# Reshaping a minibinder against a Moritella transcriptional regulator

The target is a DNA-binding transcriptional regulator from Moritella, or possibly one domain of it. Its binding site combines strands bearing aromatic side chains with neighbouring loops rich in polar and charged ones.

Target sequence: MVIPTDPNLIYFRKRIRILNALGPYLREHNCQPTSFYFDCFSVCIDANIESQEREFYGWWLEMNLVDDTFEYQYQFGTYNKAGKWLVTPIPKTLQRDVTKSLNVFYEKLSVCLTEQLNFNLKPSSILAKTLILSAA

Starting binder sequence: MAEELDDWEIEFYSLFAYIRGLSSAKEKSGGILSDYRKAYRRASEIISYLLSYLESSGNKDKAARLQKDYERFVSILKKAVSR

This is the structural model for those sequences.
Amino acid sequence: MVIPTDPNLIYFRKRIRILNALGPYLREHNCQPTSFYFDCFSVCIDANIESQEREFYGWWLEMNLVDDTFEYQYQFGTYNKAGKWLVTPIPKTLQRDVTKSLNVFYEKLSVCLTEQLNFNLKPSSILAKTLILSAA
Amino acid sequence: MAEELDDWEIEFYSLFAYIRGLSSAKEKSGGILSDYRKAYRRASEIISYLLSYLESSGNKDKAARLQKDYERFVSILKKAVSR
């Protein structure tokens, strides 16, 4: 390796291991040493469809490290039968369930980052103020 | 308790879409095999728990459907990993 070693490269595998312990949310193939990606397929759209073709409402969350602070952003939407993300309005009757799954995850993430990894967590500047998450 | 079982079942069926997403577009990082292994382990964990509960409660029809769906999930996953 010719390039000087970035400390974030050194800690990458440890951080992946710790973030994986939060649950089934982390997607390692989408992570970089300073960028971590999570998603959740929260609510099945139609359970009468064959198991391998079901689609889900859910969310993704990405956090990016700048100095000692992770900045997060997220979206609600749909995962189609091919697992592809589509930005779609969540029906009003399901918004509470999908939001709850994100809030449960965010609470775990916030504790992990601040208490285990000694990082700050704040919303990205591109998030609308009404979308800012808070730990209960 | 019934809400936790529903959440586990929802998660199990979401893993079908998840492994299809792994095979289609998100191949940029070195974690793809790790993500497949996590999906397999989680599906196996969920199914083991749900089948134990359903057998103890006498719900044979649902247990049979879950077992069939688990076998389908493993088949899809094995094909995806073997490429």

The binder has 83 residues in three helices. Helix 1 lies across the target's Phe41 and Phe56, helix 2 meets the loop containing Arg27, Glu28 and His29, and helix 3 reaches Ser51 and Gln52.

Every structure and effect described here is a computed prediction, and no binding has been measured. Each candidate carries one or more swaps in the binder and is compared with the baseline, the best design up to that point.

## Y18L

Y18L, in helix 1, is predicted to be beneficial. The binder's Tyr18 packs against the target's Arg27 and Phe41, whereas leucine keeps only Arg27. Meanwhile, the binder's Ala17 gains contact with the target's Tyr79, and its Arg20 with the target's Glu53. Removing the bulky ring may let the helix settle more comfortably. This candidate becomes the baseline.

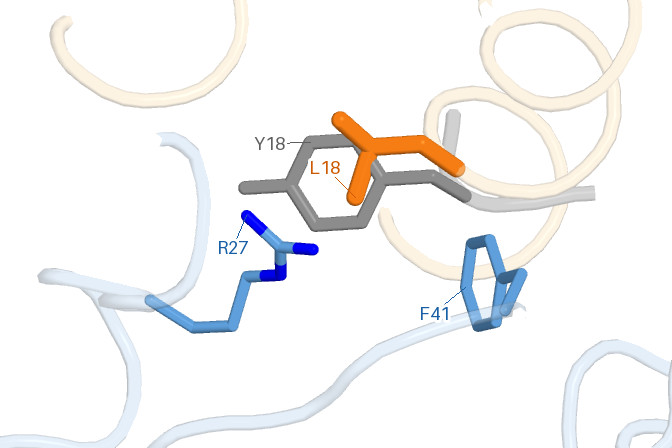
Y18L beside the target's Arg27 and Phe41, with the old side chain in gray, the new one in orange and target residues in blue. Each close-up shows one of several predicted models, with close polar atoms joined by dashes; the discussion ignores those that don't recur across predictions.

## G21Q and I32V

Together, G21Q in helix 1 and I32V in helix 2 are predicted to be beneficial. The binder's Gly21 offers just a backbone hydrogen bond to the target's Tyr79. Glutamine packs against the target's Tyr79 and His29 and hydrogen-bonds to His29 and Asp39, as suits an amide that can both donate and accept.

Valine at binder position 32 rests on the target's His29 as isoleucine does, and the binder's Arg20 loses its contact with the target's Glu53. The glutamine's new bonds are a plausible source of the gain, but neither swap is tested alone. Both are carried forward.

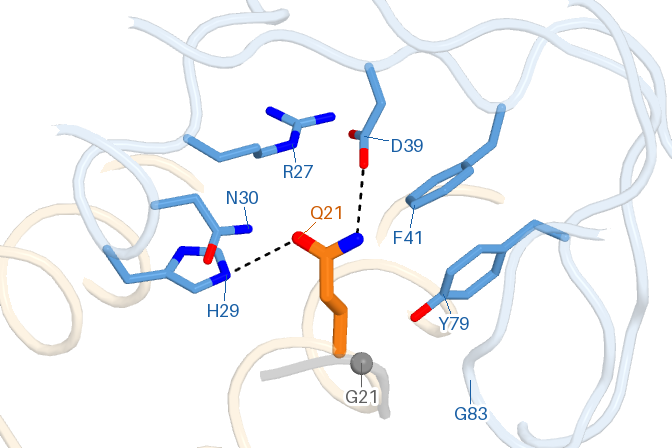
G21Q among the target's Arg27, His29, Asn30, Asp39, Phe41, Tyr79 and Gly83.

## A43G

The predicted effect of A43G is neutral. Neither residue at this helix 2 position makes lasting contact with the target. Glycine usually destabilizes a helix, but no penalty is apparent here. The baseline keeps alanine.

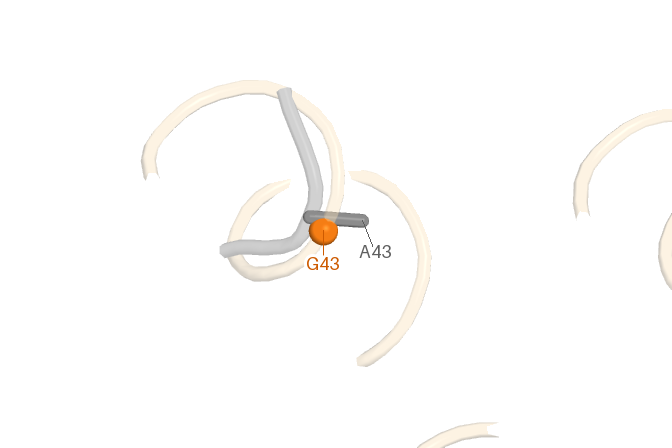
A43G, with no target residue near enough to draw.

## S34K

S34K is predicted to be deleterious. In helix 2, the binder's Ser34 hydrogen-bonds to the target's Glu28. Lysine might seem a natural partner for glutamate, yet it only packs against it and forms no salt bridge. A short, well-placed hydroxyl appears to serve better than a long, flexible cation, and serine stays.

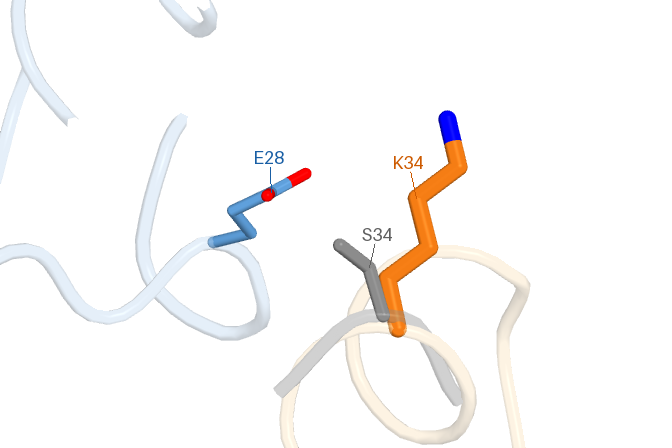
S34K next to the target's Glu28.

## V32Q

V32Q comes out neutral in the prediction. Glutamine lies against the target's His29 just as the binder's Val32 does, so this contact seems not to need a strictly hydrophobic side chain. The baseline retains valine.

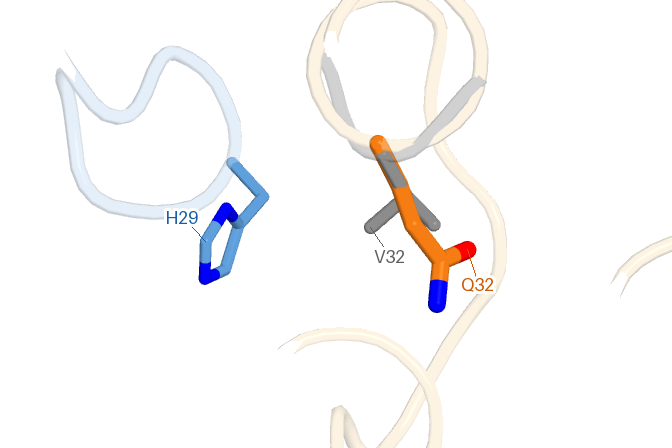
V32Q beside the target's His29.

## S14F

S14F is predicted to be strongly deleterious. The binder's Ser14, in helix 1, packs against the target's Phe41 and Phe56, but with phenylalanine no reliable binding arrangement emerges. Aromatic rings often pair well, provided there is room, and the helix probably sits too close here to admit another. The swap is dropped.

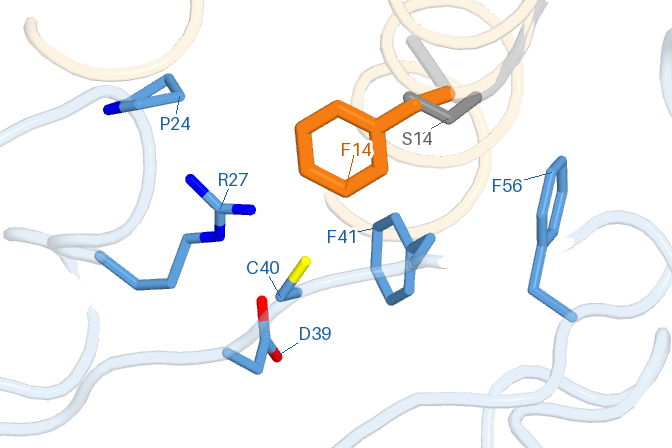
S14F laid onto the earlier design's pose, near the target's Pro24, Arg27, Asp39, Cys40, Phe41 and Phe56.

## S14G

For S14G, the predicted effect is beneficial. Where the binder's serine packs against the target's Phe41 and Phe56, glycine only grazes them. Taken with the phenylalanine result, this suggests a tight spot where even serine crowds the rings or buries its hydroxyl unfavorably. Gly14 joins the baseline.

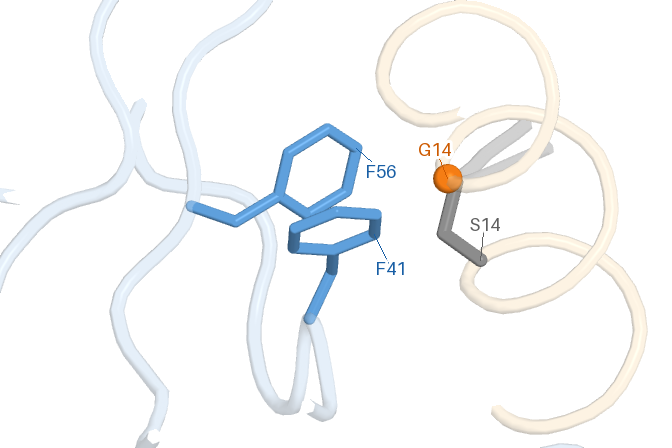
S14G facing the target's Phe41 and Phe56.

## K38Y and D69Y

Combining K38Y and D69Y is predicted to be strongly deleterious. In helix 2, the binder's Lys38 packs against the target's Asn20 and hydrogen-bonds to it and to the backbone of Leu26. The binder's Asp69, in helix 3, only brushes the target's Ser51. With both tyrosines, the binder has no convincing placement on the target. Losing the lysine's bonds could explain this, though added bulk at either position may contribute. Neither swap is kept.

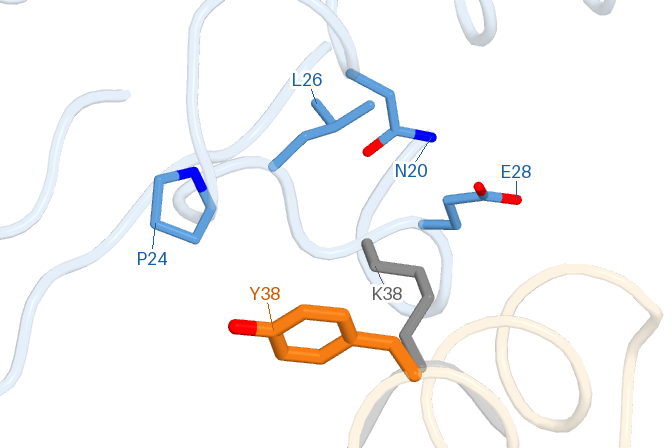
K38Y near the target's Asn20, Pro24, Leu26 and Glu28.

## A2K

A2K is predicted to be neutral. At the start of helix 1, neither alanine nor lysine engages the target consistently, so the added charge has no evident partner there. The baseline is unchanged.

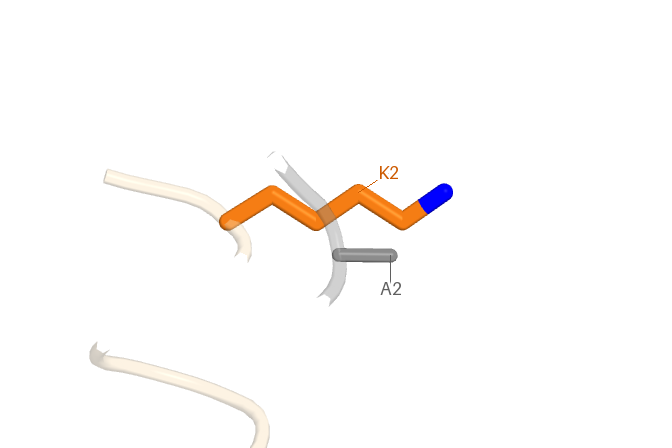
A2K, with no target residue within drawing range.

## I10T

The prediction for I10T is beneficial. The binder's Ile10, in helix 1, lightly touches the target's Phe41, Ser42 and Phe56. Threonine keeps these faint contacts and also skims Val43 and Cys44, while the binder's Arg72 gains a hydrogen bond to the target's Gln52. A smaller, more polar side chain may ease the overall fit, although such light contacts do not establish the cause. This candidate is the new baseline.

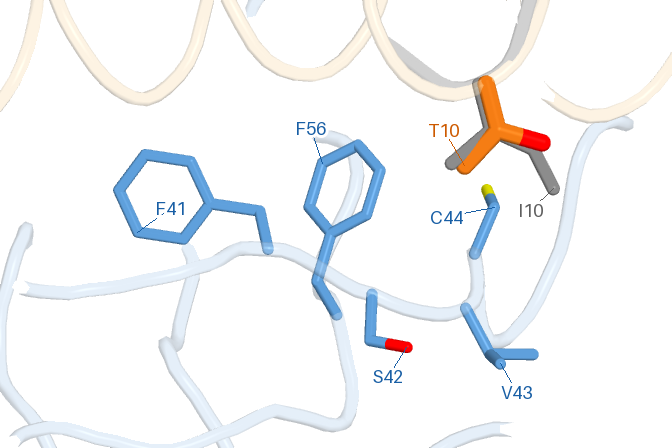
I10T alongside the target's Phe41, Ser42, Val43, Cys44 and Phe56.

## A17V

A17V has a neutral predicted effect. The binder's Ala17, in helix 1, packs against the target's Phe41, Phe56 and Tyr79, and valine keeps only the phenylalanines.

Nearby, the binder's Leu18 gains contact with the target's Phe41. The binder's Arg20 picks up the target's Ala82 but loses backbone hydrogen bonds to Arg54 and Asn80, and the binder's Gln21 trades its bond to the target's His29 for one to the backbone of Gly83. These changes seem to cancel, and alanine stays.

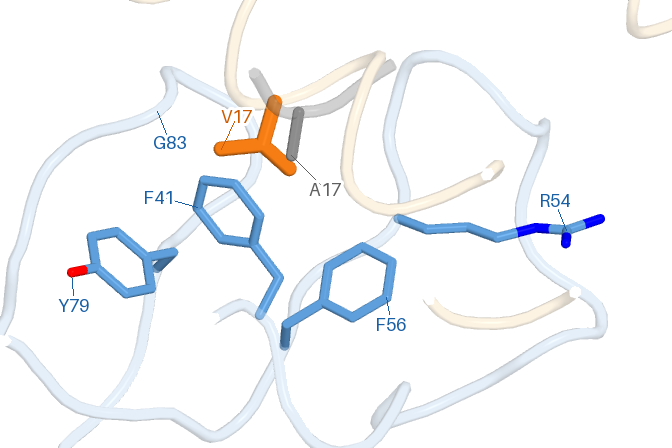
A17V among the target's Phe41, Arg54, Phe56, Tyr79 and Gly83.

## A17E

A17E is predicted to be strongly deleterious. The binder's alanine nestles against the target's Phe41, Phe56 and Tyr79, whereas the glutamate candidate yields no trustworthy complex. Since valine is tolerated, the likely problem is the cost of stripping water from a carboxylate to bury it among aromatic rings. The swap is discarded.

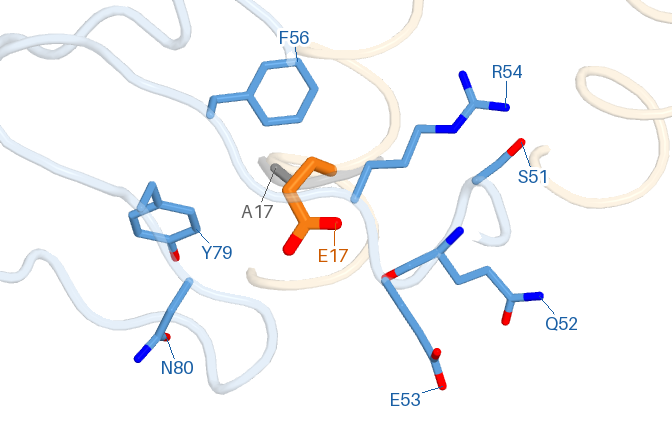
A17E laid onto the earlier design's pose, near the target's Ser51, Gln52, Glu53, Arg54, Phe56, Tyr79 and Asn80.

## L22M and D35S

L22M and D35S together are predicted to be strongly deleterious. The binder's Leu22, in helix 1, packs against the target's His29. Its Asp35, in helix 2, packs against the target's Arg27 and Glu28 and hydrogen-bonds to His29 and to the backbone of Glu28 and His29, despite the like charge of Glu28.

Neither replacement holds a steady contact, and the binder shifts position. Its Lys38 loses the hydrogen bonds to the target's Asn20 and Leu26, and its Arg72 the bond to the target's Gln52. The aspartate may be anchoring this loop, but its role cannot be separated from the leucine's. The baseline keeps both original residues.

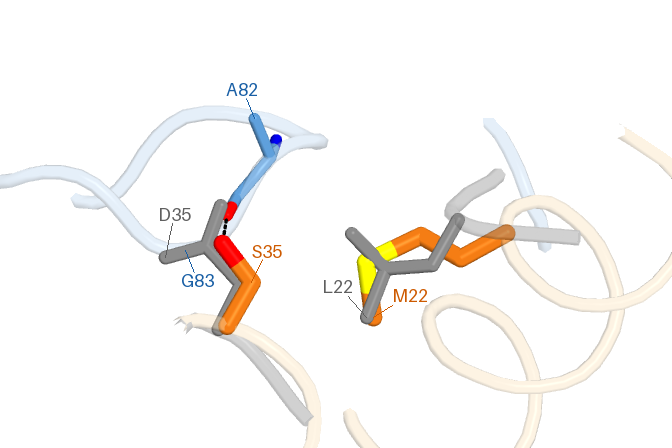
D35S and L22M, with the old binder laid onto the new pose and the target's Ala82 and Gly83 drawn.

## A17L

A17L is neutral by prediction. Leucine preserves alanine's contacts with the target's Phe41, Phe56 and Tyr79 and also reaches Gly83. The binder's Leu18 gains the target's Phe41, while its Gln21 leaves the target's His29 to pack on Gly83 and bond to that residue's backbone. The binder's Arg20 loses its bond to the target's Asn80 backbone. As with valine, extra nonpolar bulk seems to be accommodated without a net gain, so alanine remains.

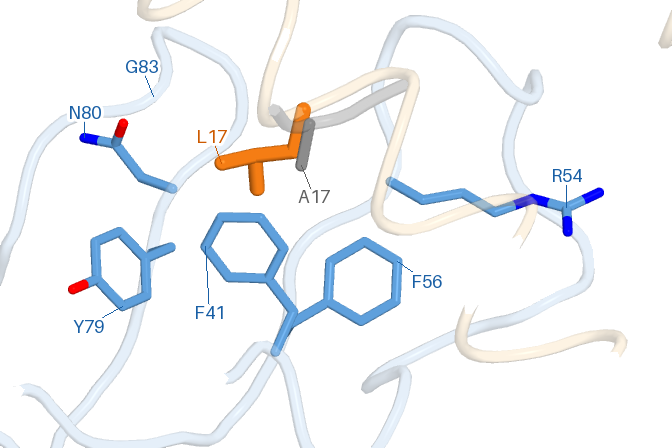
A17L among the target's Phe41, Arg54, Phe56, Tyr79, Asn80 and Gly83.

## A2K on the current baseline

Repeated now that the binder carries Thr10, A2K is again predicted to be neutral. Neither side chain has a stable target partner, and the swap is left out.

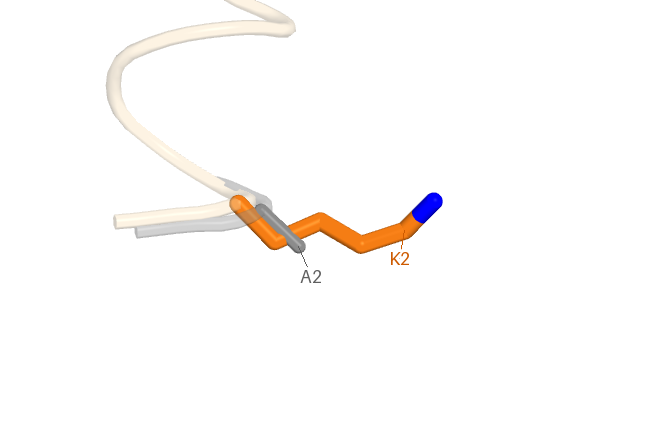
A2K, with no target residue close enough to show.

## S24Q

The predicted outcome of S24Q is neutral. The binder's Ser24, in helix 1, has no persistent target contact, while glutamine reaches the backbone of the target's Ala82 with a hydrogen bond. Such a bond may do little more than replace one to water. Serine is retained.

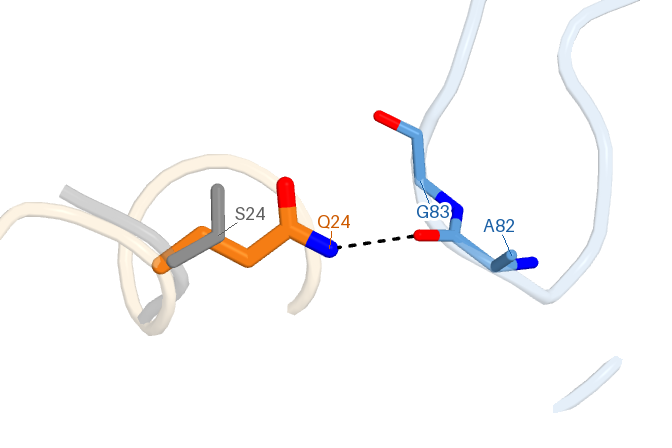
S24Q near the target's Ala82 and Gly83.

## E3K

E3K is predicted to be neutral. It reverses a charge near the start of helix 1, where neither side chain makes sustained contact with the target. The baseline stands.

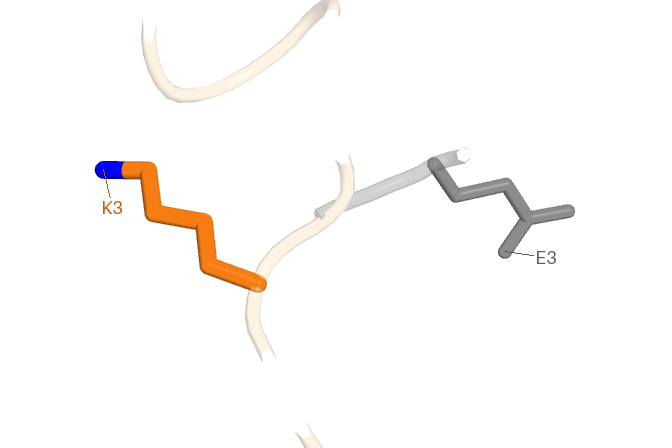
E3K, with the old binder laid onto the new pose and no target residue near enough to draw.

## Y49F

For Y49F, the prediction is neutral. The swap removes a hydroxyl from a helix 2 position that lacks regular target contact before or after. Tyrosine stays.

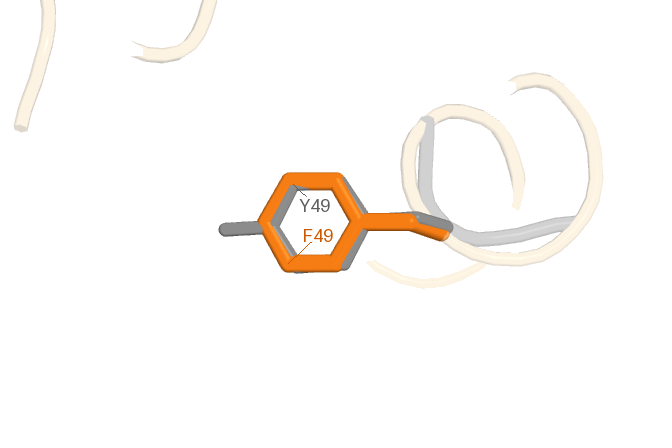
Y49F, with no target residue close enough to appear.

## T10V and L18E

Paired, T10V and L18E are predicted to be deleterious. Valine makes the same light contacts as the binder's Thr10, with the target's Phe41 through Cys44 and Phe56. Glutamate keeps the packing of the binder's Leu18 against the target's Arg27 and adds a salt bridge to it.

The contacts alone do not explain the decline. Placing a charge near the aromatic patch could cost more than the salt bridge returns, or the threonine hydroxyl could matter. Neither swap is adopted.

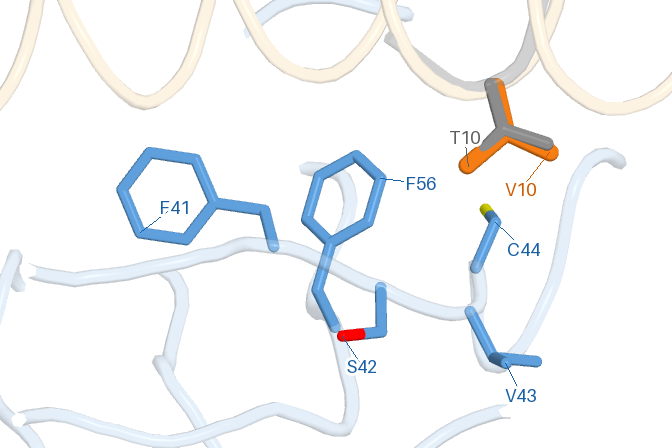
T10V alongside the target's Phe41, Ser42, Val43, Cys44 and Phe56.

## The resulting design

The best design carries I10T, S14G, Y18L, G21Q and I32V. It is predicted to be far better than the starting binder, and its interface is modelled with confidence.

Final binder sequence: MAEELDDWETEFYGLFALIRQLSSAKEKSGGVLSDYRKAYRRASEIISYLLSYLESSGNKDKAARLQKDYERFVSILKKAVSR

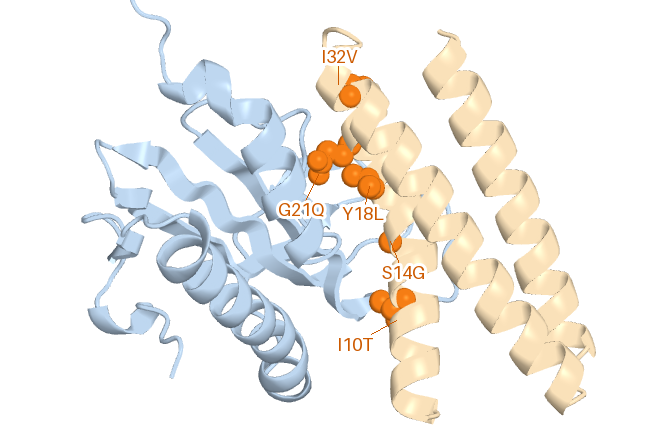
The whole final complex, with the target in pale blue, the binder in pale orange and side chains that differ from the start as orange spheres.

## What this target wants from a binder

Over the target's Phe41, Phe56 and Tyr79, the predictions favor a compact face on binder helix 1: threonine at position 10, glycine at 14 and a nonpolar residue at 17, where alanine suffices. At binder position 18, beside the target's Arg27, they prefer leucine to tyrosine.

Around that patch, they favor well-placed hydrogen bonds. The binder's Gln21 links the target's His29 and Asp39, its Ser34 and Asp35 hold the Glu28–His29 loop, and its Lys38 reaches the target's Asn20 and Leu26. Binder Leu22 and Val32 pack on the target's His29, with glutamine also tolerated at 32. Of these positions, 21, 22, 35 and 38 are changed only in pairs, so their individual importance is uncertain.

On the other flank, the binder's Arg20 bonds to the target backbone at Gln52, Arg54, Asn80 and Lys81, while its Tyr13, Phe16, Arg72 and Ile76 engage the target's Ser51–Arg54 loop. These contacts are part of the modelled interface, though no swap tests them.

The predictions argue against a bulky ring at binder position 14, a buried negative charge at 17 and lysine at 34. They also caution against the paired swaps that remove Asp35 or Lys38, and against assuming that a new salt bridge or hydrogen bond will improve a design.